Side chains at the interface of a minibinder and a DUF7513 protein

The target was a DUF7513 domain-containing protein from Pseudomonadota, possibly just one domain of it. Its binding site ran from an aromatic-rich stretch near the N-terminus to a strand carrying several charged side chains.

Target sequence: MIRHLFGNWRFRSTQPAFAPGEELRVYLTGFDAATGTGVARVGDTVLTVTGASAAQLDQLVNLRVTAFDTDRAAGTAELRDSRDPPGQG

Starting design, an 89-residue minibinder: SDEEARQFEAFLRRRGLDLTVTAEPEEYDAHFTLVAPDENPPVKRVMRALFEAFGATDELLQNVVVRIIDGRLVIEFSAYDVEAAAAHQ

Backbone model:
Amino acid sequence: MIRHLFGNWRFRSTQPAFAPGEELRVYLTGFDAATGTGVARVGDTVLTVTGASAAQLDQLVNLRVTAFDTDRAAGTAELRDSRDPPGQG
Amino acid sequence: SDEEARQFEAFLRRRGLDLTVTAEPEEYDAHFTLVAPDENPPVKRVMRALFEAFGATDELLQNVVVRIIDGRLVIEFSAYDVEAAAAHQ
Repeated sequence: MIRHLFGNWRFRSTQPAFAPGEELRVYLTGFDAATGTGVARVGDTVLTVTGASAAQLDQLVNLRVTAFDTDRAAGTAELRDSRDPPGQG
Repeated sequence: SDEEARQFEAFLRRRGLDLTVTAEPEEYDAHFTLVAPDENPPVKRVMRALFEAFGATDELLQNVVVRIIDGRLVIEFSAYDVEAAAAHQ
């Protein structure tokens, strides 16, 4: 197949809002060793992640949102136990 | 459109992904929502399929929202047709 289904399409940057208690699966894109906190960006929205480690940087993690400010598009989340399933599904 | 959503579902199914697709128009954009029957399609496989469908860039990881709602993976993003957008300049 030599043509993409949506080859002339582009992704638009978004600023998603989340609510406390929502569960997300996102990449951890930053980590501050001094405070032990991670950063996950989703579009223009930023989540500060507690309970993260340096080993999780650039890894897919599960988060639960703990607080969110829609006017700032920023919030806090805690890391859930996010091991990918072993190859059994 | 609904026809685009059905084509996208078929495209995903050919790649082993059982996702239900909704596409809602937003001016020149379409908002896509992809819903899995459970949490189990690995997000990385979904991202690879999006790359194949759109022929797109590293920005996929930053502009796609992955939620877990009622034990189901829900993947959302907005995209626009470059040719349609250019026709209004």

Nothing was measured in a lab: structures and outcomes alike were computed predictions.

In the starting model, binder strand 4 paired with the backbone of target R10 and R12, and binder strand 3 with that of target E23 and R25. Binder side chains gathered around the target's F6, W9 and F11. Each trial mutated the best design so far, initially the starting design, and was compared with it.

Trial 1 flagged A79Q+Y80D as probably binding far more loosely. In binder strand 4, A79 had rested against target W9, while Y80 had lain along target R10 and R12 and made a backbone hydrogen bond to R10. The variant could not be placed reliably on the target. Glutamine may have crowded the tryptophan, and aspartate, although attracted to arginine, lacked tyrosine's broad packing face.

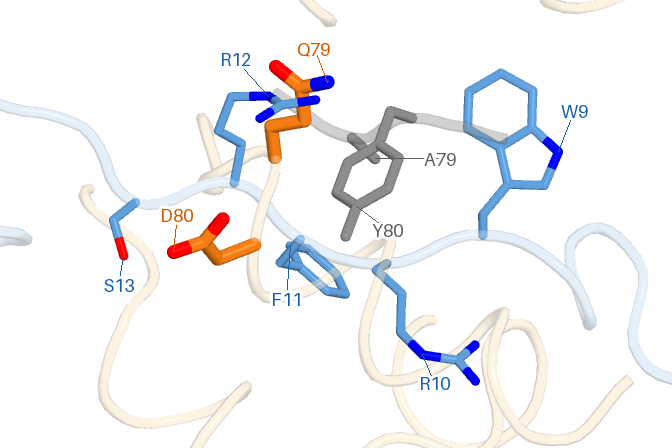
A79Q+Y80D laid onto the earlier pose near target W9, R10 and R12, with old side chains gray, new ones orange and target residues blue. Each close-up shows one of several predicted models, with close polar atoms joined by dashes; the text follows the consensus of the predictions, so the two can differ.

In trial 2, V64L+A87D was predicted to leave the binder about equally potent at binding, and it was not kept. The binder's loop residue V64 had packed against target F11, whereas leucine only grazed target F11 and V42. Binder M47 gained a contact with target Y27, perhaps in compensation. Position 87, in helix 4, had no lasting contact with the target before or after.

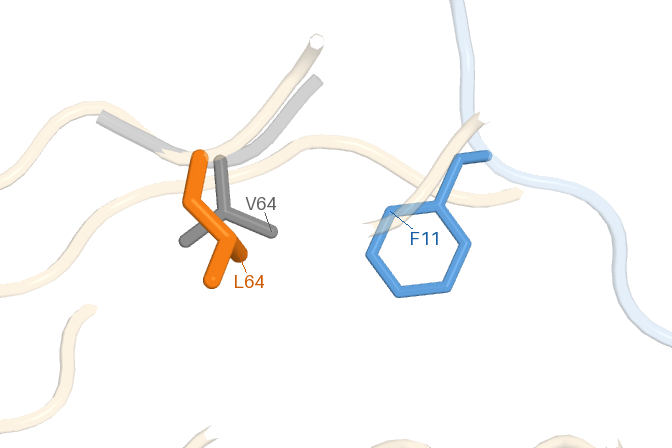
V64L beside target F11.

The trial 3 mutant, N63D+F77K, was classified as strongly affinity-reducing in the prediction. Binder N63, in helix 3, had only brushed the target, but F77, in strand 4, had packed against target F11. No dependable complex emerged. Putting a charged lysine against an aromatic ring was a plausible cause, though the new aspartate could have contributed.

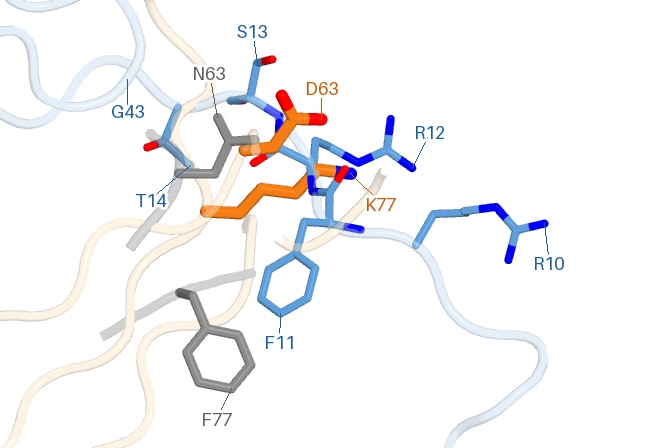
N63D+F77K laid onto the earlier pose, with target R10 through T14 and G43.

Trial 4 flagged V65M+F77A as probably looser than the best design so far. Methionine in binder strand 3 kept valine's contacts with target P16, F18 and V42, and alanine still reached target F11, but binder R67 lost its packing against target L24. Alanine presumably covered less of the target ring, or the longer methionine disturbed its neighbors. Keeping the same partners did not guarantee the same fit.

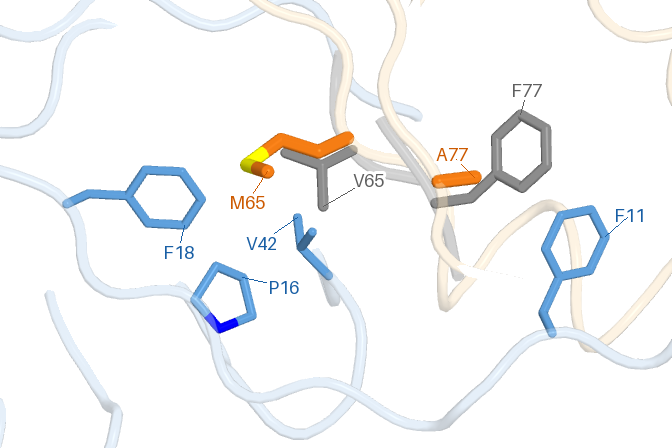
V65M+F77A with target F11, P16, F18 and V42.

In trial 5, R67W+Y80Q was expected to render the binder much less potent at binding. Binder R67, in strand 3, had done two jobs, packing against target F18 and L24 and forming a salt bridge with target E22. Tryptophan offered bulk without the charge, while glutamine removed the ring beside target R10 and R12. Either loss could explain why the variant had no convincing placement.

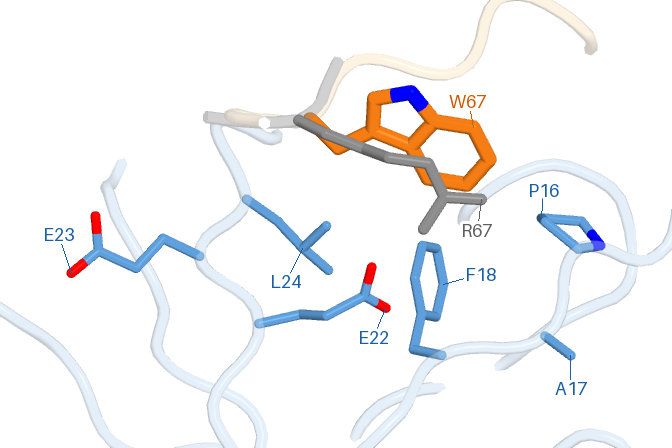
R67W laid onto the earlier pose near target F18, E22 and L24.

The trial 6 mutant, F32V+A79S, was computed to be sharply affinity-reducing. Binder F32, in strand 2, had touched target F6 and W9, and binder A79 had met the same tryptophan. The new arrangement was uncertain, but shrinking one side chain and making the other polar likely weakened the nonpolar seat for target W9 from two sides.

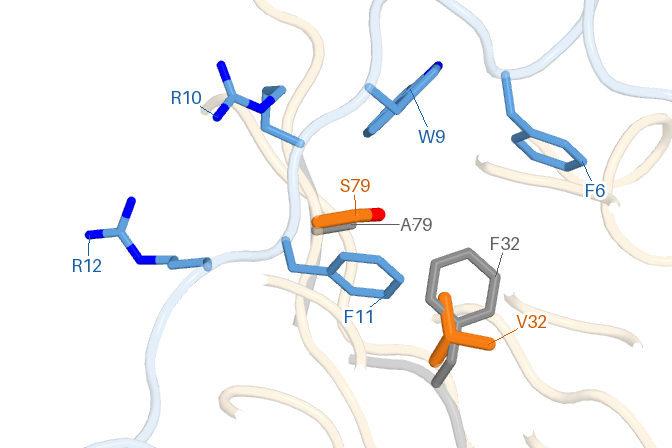
F32V+A79S with target F6, W9 and F11.

Trial 7 flagged E52I+A79D as probably far looser, with no trustworthy pose. Binder E52, in helix 2, had made a backbone-mediated hydrogen bond with target H4. Aspartate at 79 put a charge where a methyl group had met target W9. Stripping water from a carboxylate is costly, so this was the likelier culprit, although it was not tested alone.

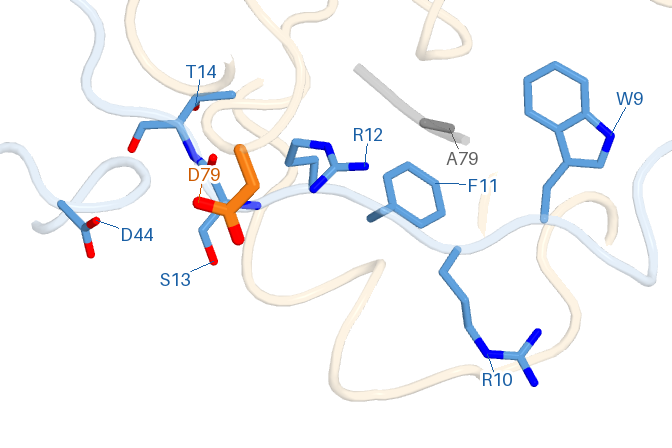
A79D laid onto the earlier pose near target W9, R10 and F11.

In trial 8, F77M+E83L was predicted to make binding far weaker, and the complex was left unresolved. Methionine kept binder position 77 nonpolar but removed the ring facing target F11. Leucine, in helix 4, could not reproduce the side-chain hydrogen bond from binder E83 to target N8. The variant carrying F77A had suffered less, which hinted that position 83 mattered, though methionine might simply have fitted poorly.

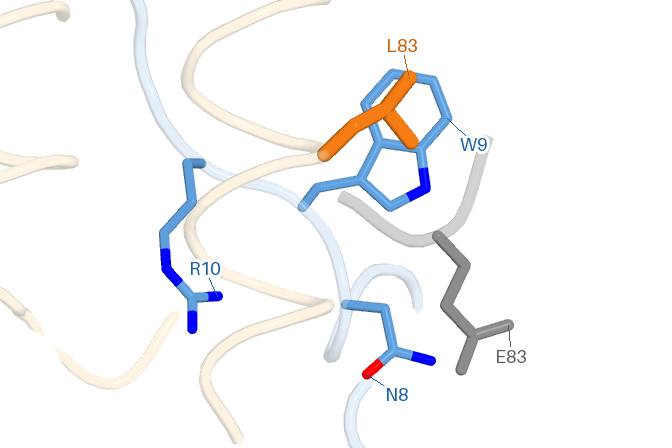
E83L laid onto the earlier pose beside target N8, W9 and R10.

The trial 9 mutant, F54N+R67N, fell into the strongly affinity-reducing class by prediction. Binder F54, in helix 2, had nestled among target F6, W9 and F11. A small polar amide seemed a poor substitute there, and asparagine at 67 also gave up the charge that paired with target E22. No reliable binding geometry remained.

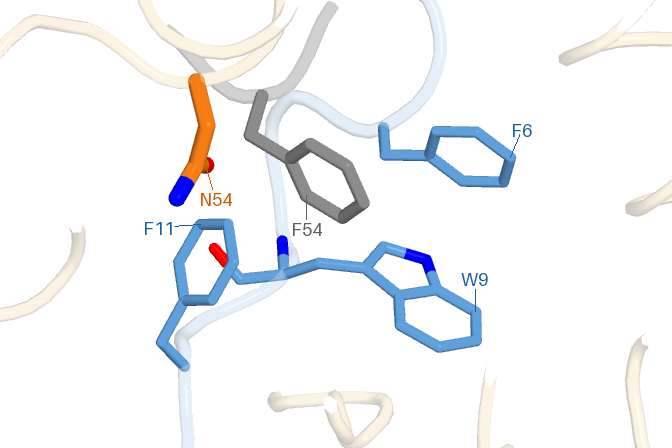
F54N laid onto the earlier pose among target F6, W9 and F11.

Trial 10 flagged F8E+G55N as probably much looser. Binder F8, in helix 1, had leaned on target F6, while the loop residue G55 had only skimmed target H4. Glutamate may have been too polar for its aromatic partner, or the loop may have needed glycine's backbone freedom. The variant's position on the target was too uncertain to tell.

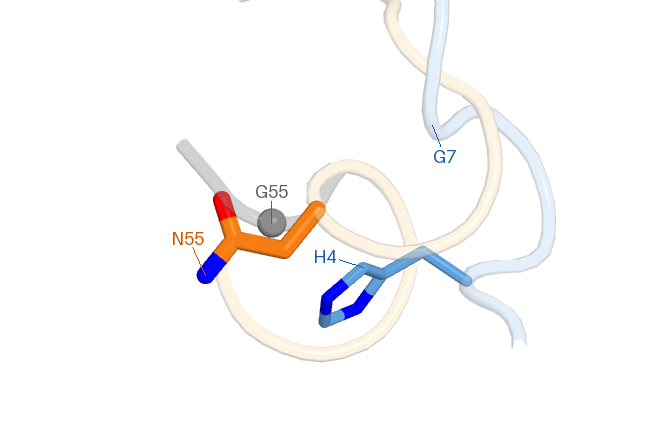
G55N laid onto the earlier pose near target H4 and G7.

In trial 11, E52D+R67D was expected to leave the binder far less potent at binding. The first mutation shortened the acidic side chain near target H4, and the second reversed the charge facing target E22. No credible pose resulted, so repulsion and lost packing against target F18 and L24 remained inferences.

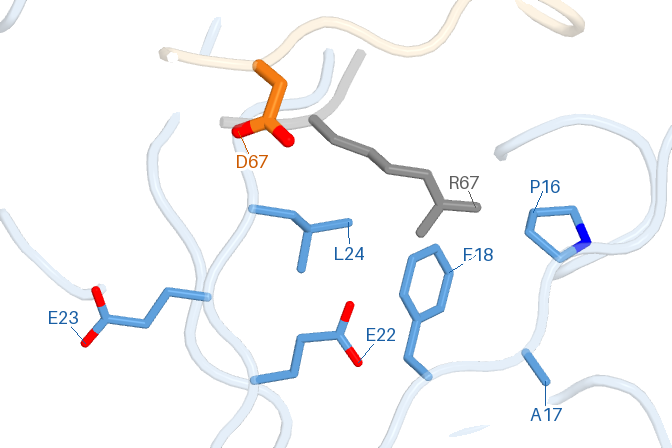
R67D with target F18, E22 and L24.

The trial 12 mutant, F51G+V66L, was predicted to be affinity-enhancing and became the best design so far. Binder F51, in helix 2, had scarcely reached target H4, and glycine made no stable contact. Leucine in strand 3 preserved valine's backbone hydrogen bond and packing with target R25. Binder L73 now met that arginine in place of binder V43, and binder R67 slipped off target L24. The larger leucine may have improved the packing around target R25, but its share could not be separated from that of F51G.

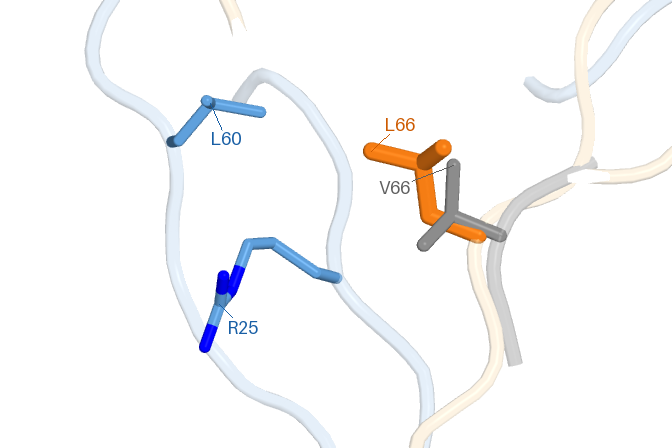
V66L beside target R25 and L60.

Trial 13 flagged F8L+L60E as probably tighter still, and both mutations were carried forward. Binder F8 had by then touched target L5 and F6. Leucine kept only F6, while binder Q7 took up L5 and binder F32 lost F6. In helix 3, glutamate at 60 packed against target F11 as leucine had, presumably through its methylene groups, and binder A56 and L61 joined it. Fuller enclosure of that ring may have explained the gain.

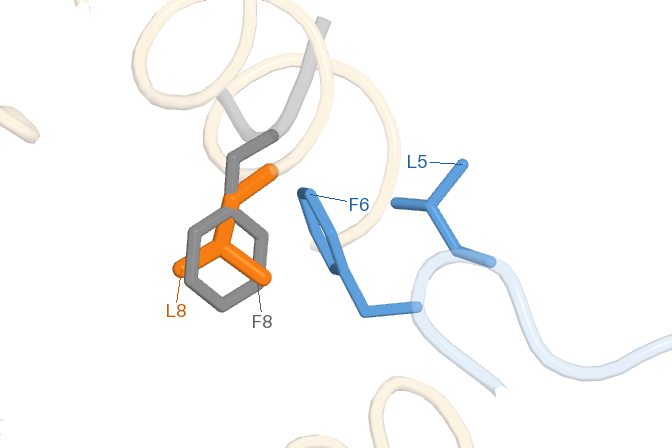
F8L beside target L5 and F6.

In trial 14, D29G+D81N was predicted to render the binder more potent at binding, and the variant became the best design so far. Glycine gave up the salt bridge from binder loop residue D29 to target R12, but binder E26 formed one instead and binder E27 added a backbone-mediated hydrogen bond to that arginine. A more flexible loop may have allowed the exchange. Asparagine at 81, in strand 4, kept the packing against target W9 without aspartate's charge. Binder E60 also gained a hydrogen bond to the backbone of target F11, while binder A30 left target W9. Neither mutation could be credited alone.

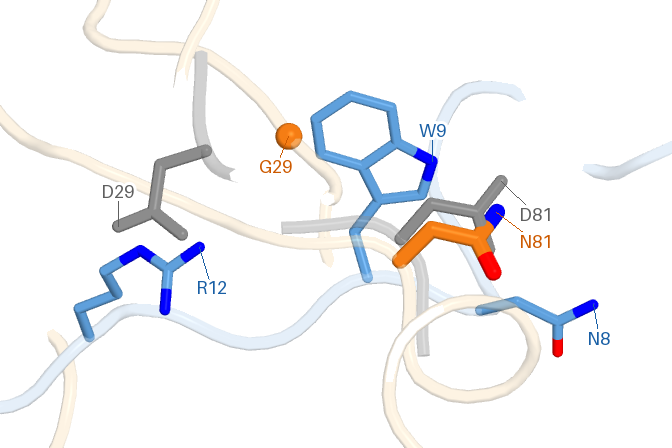
D29G+D81N with target N8, W9 and R12.

The trial 15 mutant, L8Y+R67E, was computed to be strongly affinity-reducing and was set aside. Tyrosine still met target F6. Glutamate at 67 packed against target L24 instead of F18 and put a negative charge near target E22, where arginine had formed a salt bridge. Also lost were binder E39's salt bridge with target R80, binder I68's packing against target N62, and binder E60's hydrogen bond. Repulsion seemed the likeliest cause, consistent with the poor showing of every variant lacking R67, though each carried a second mutation.

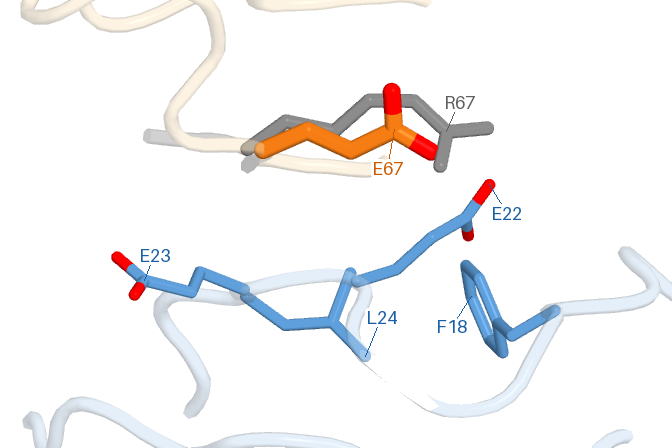
R67E with target F18, E22, E23 and L24.

Trial 16 flagged P41E+V64W as probably far looser, and it was not kept. Binder loop position 41 only grazed target R25 either way, and tryptophan at 64 still packed against target F11. Elsewhere, binder E60 lost its hydrogen bond, and binder I68 and L73 came away from target N62 and R25 respectively. Leucine had been tolerated at 64, so the bulkier indole may have shifted the interface, or losing proline may have loosened its loop.

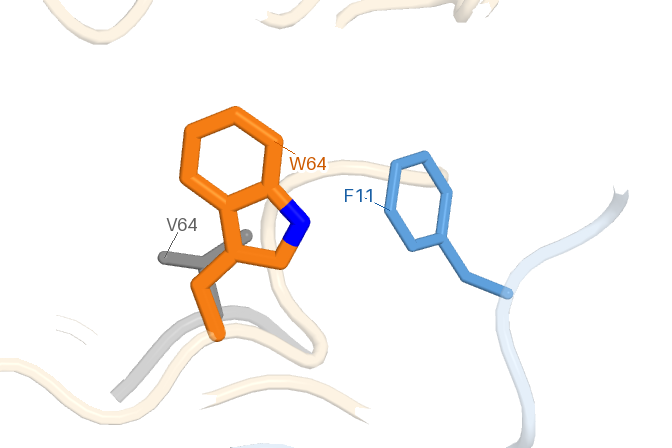
V64W beside target F11.

The best design overall was the trial 14 variant, carrying F8L+D29G+F51G+L60E+V66L+D81N. It ranked far above the starting design, and its interface was predicted with confidence.

Final sequence: SDEEARQLEAFLRRRGLDLTVTAEPEEYGAHFTLVAPDENPPVKRVMRALGEAFGATDEELQNVVLRIIDGRLVIEFSAYNVEAAAAHQ

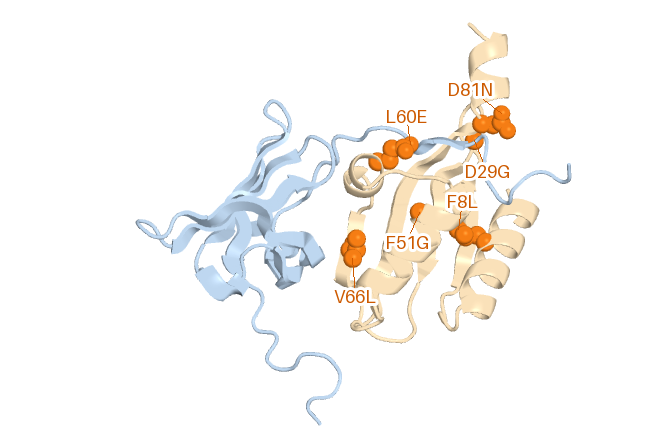
The whole final complex, with the target pale blue, the binder pale orange and side chains that differ from the start as orange spheres.

The predictions favored a binder that paired its backbone with the target at positions 66, 68, 78 and 80 and enclosed target F6, W9 and F11. On the binder, that meant phenylalanines at 32, 54 and 77, a small alanine at 79, tyrosine at 80, and moderate aliphatic side chains at 8, 64, 65 and 66. The favored polar contacts joined binder R67 to target E22, an acidic binder loop residue to target R12, binder E83 to target N8, and binder E60 to the backbone of target F11. Glycines at 29 and 51 and a neutral amide at 81 accompanied the gains. Because mutations came in pairs, each preference remained an inference, but the predictions argued against replacing R67, putting polar or charged groups at 54, 77 or 79, removing the rings at 77 and 80, and crowding position 64.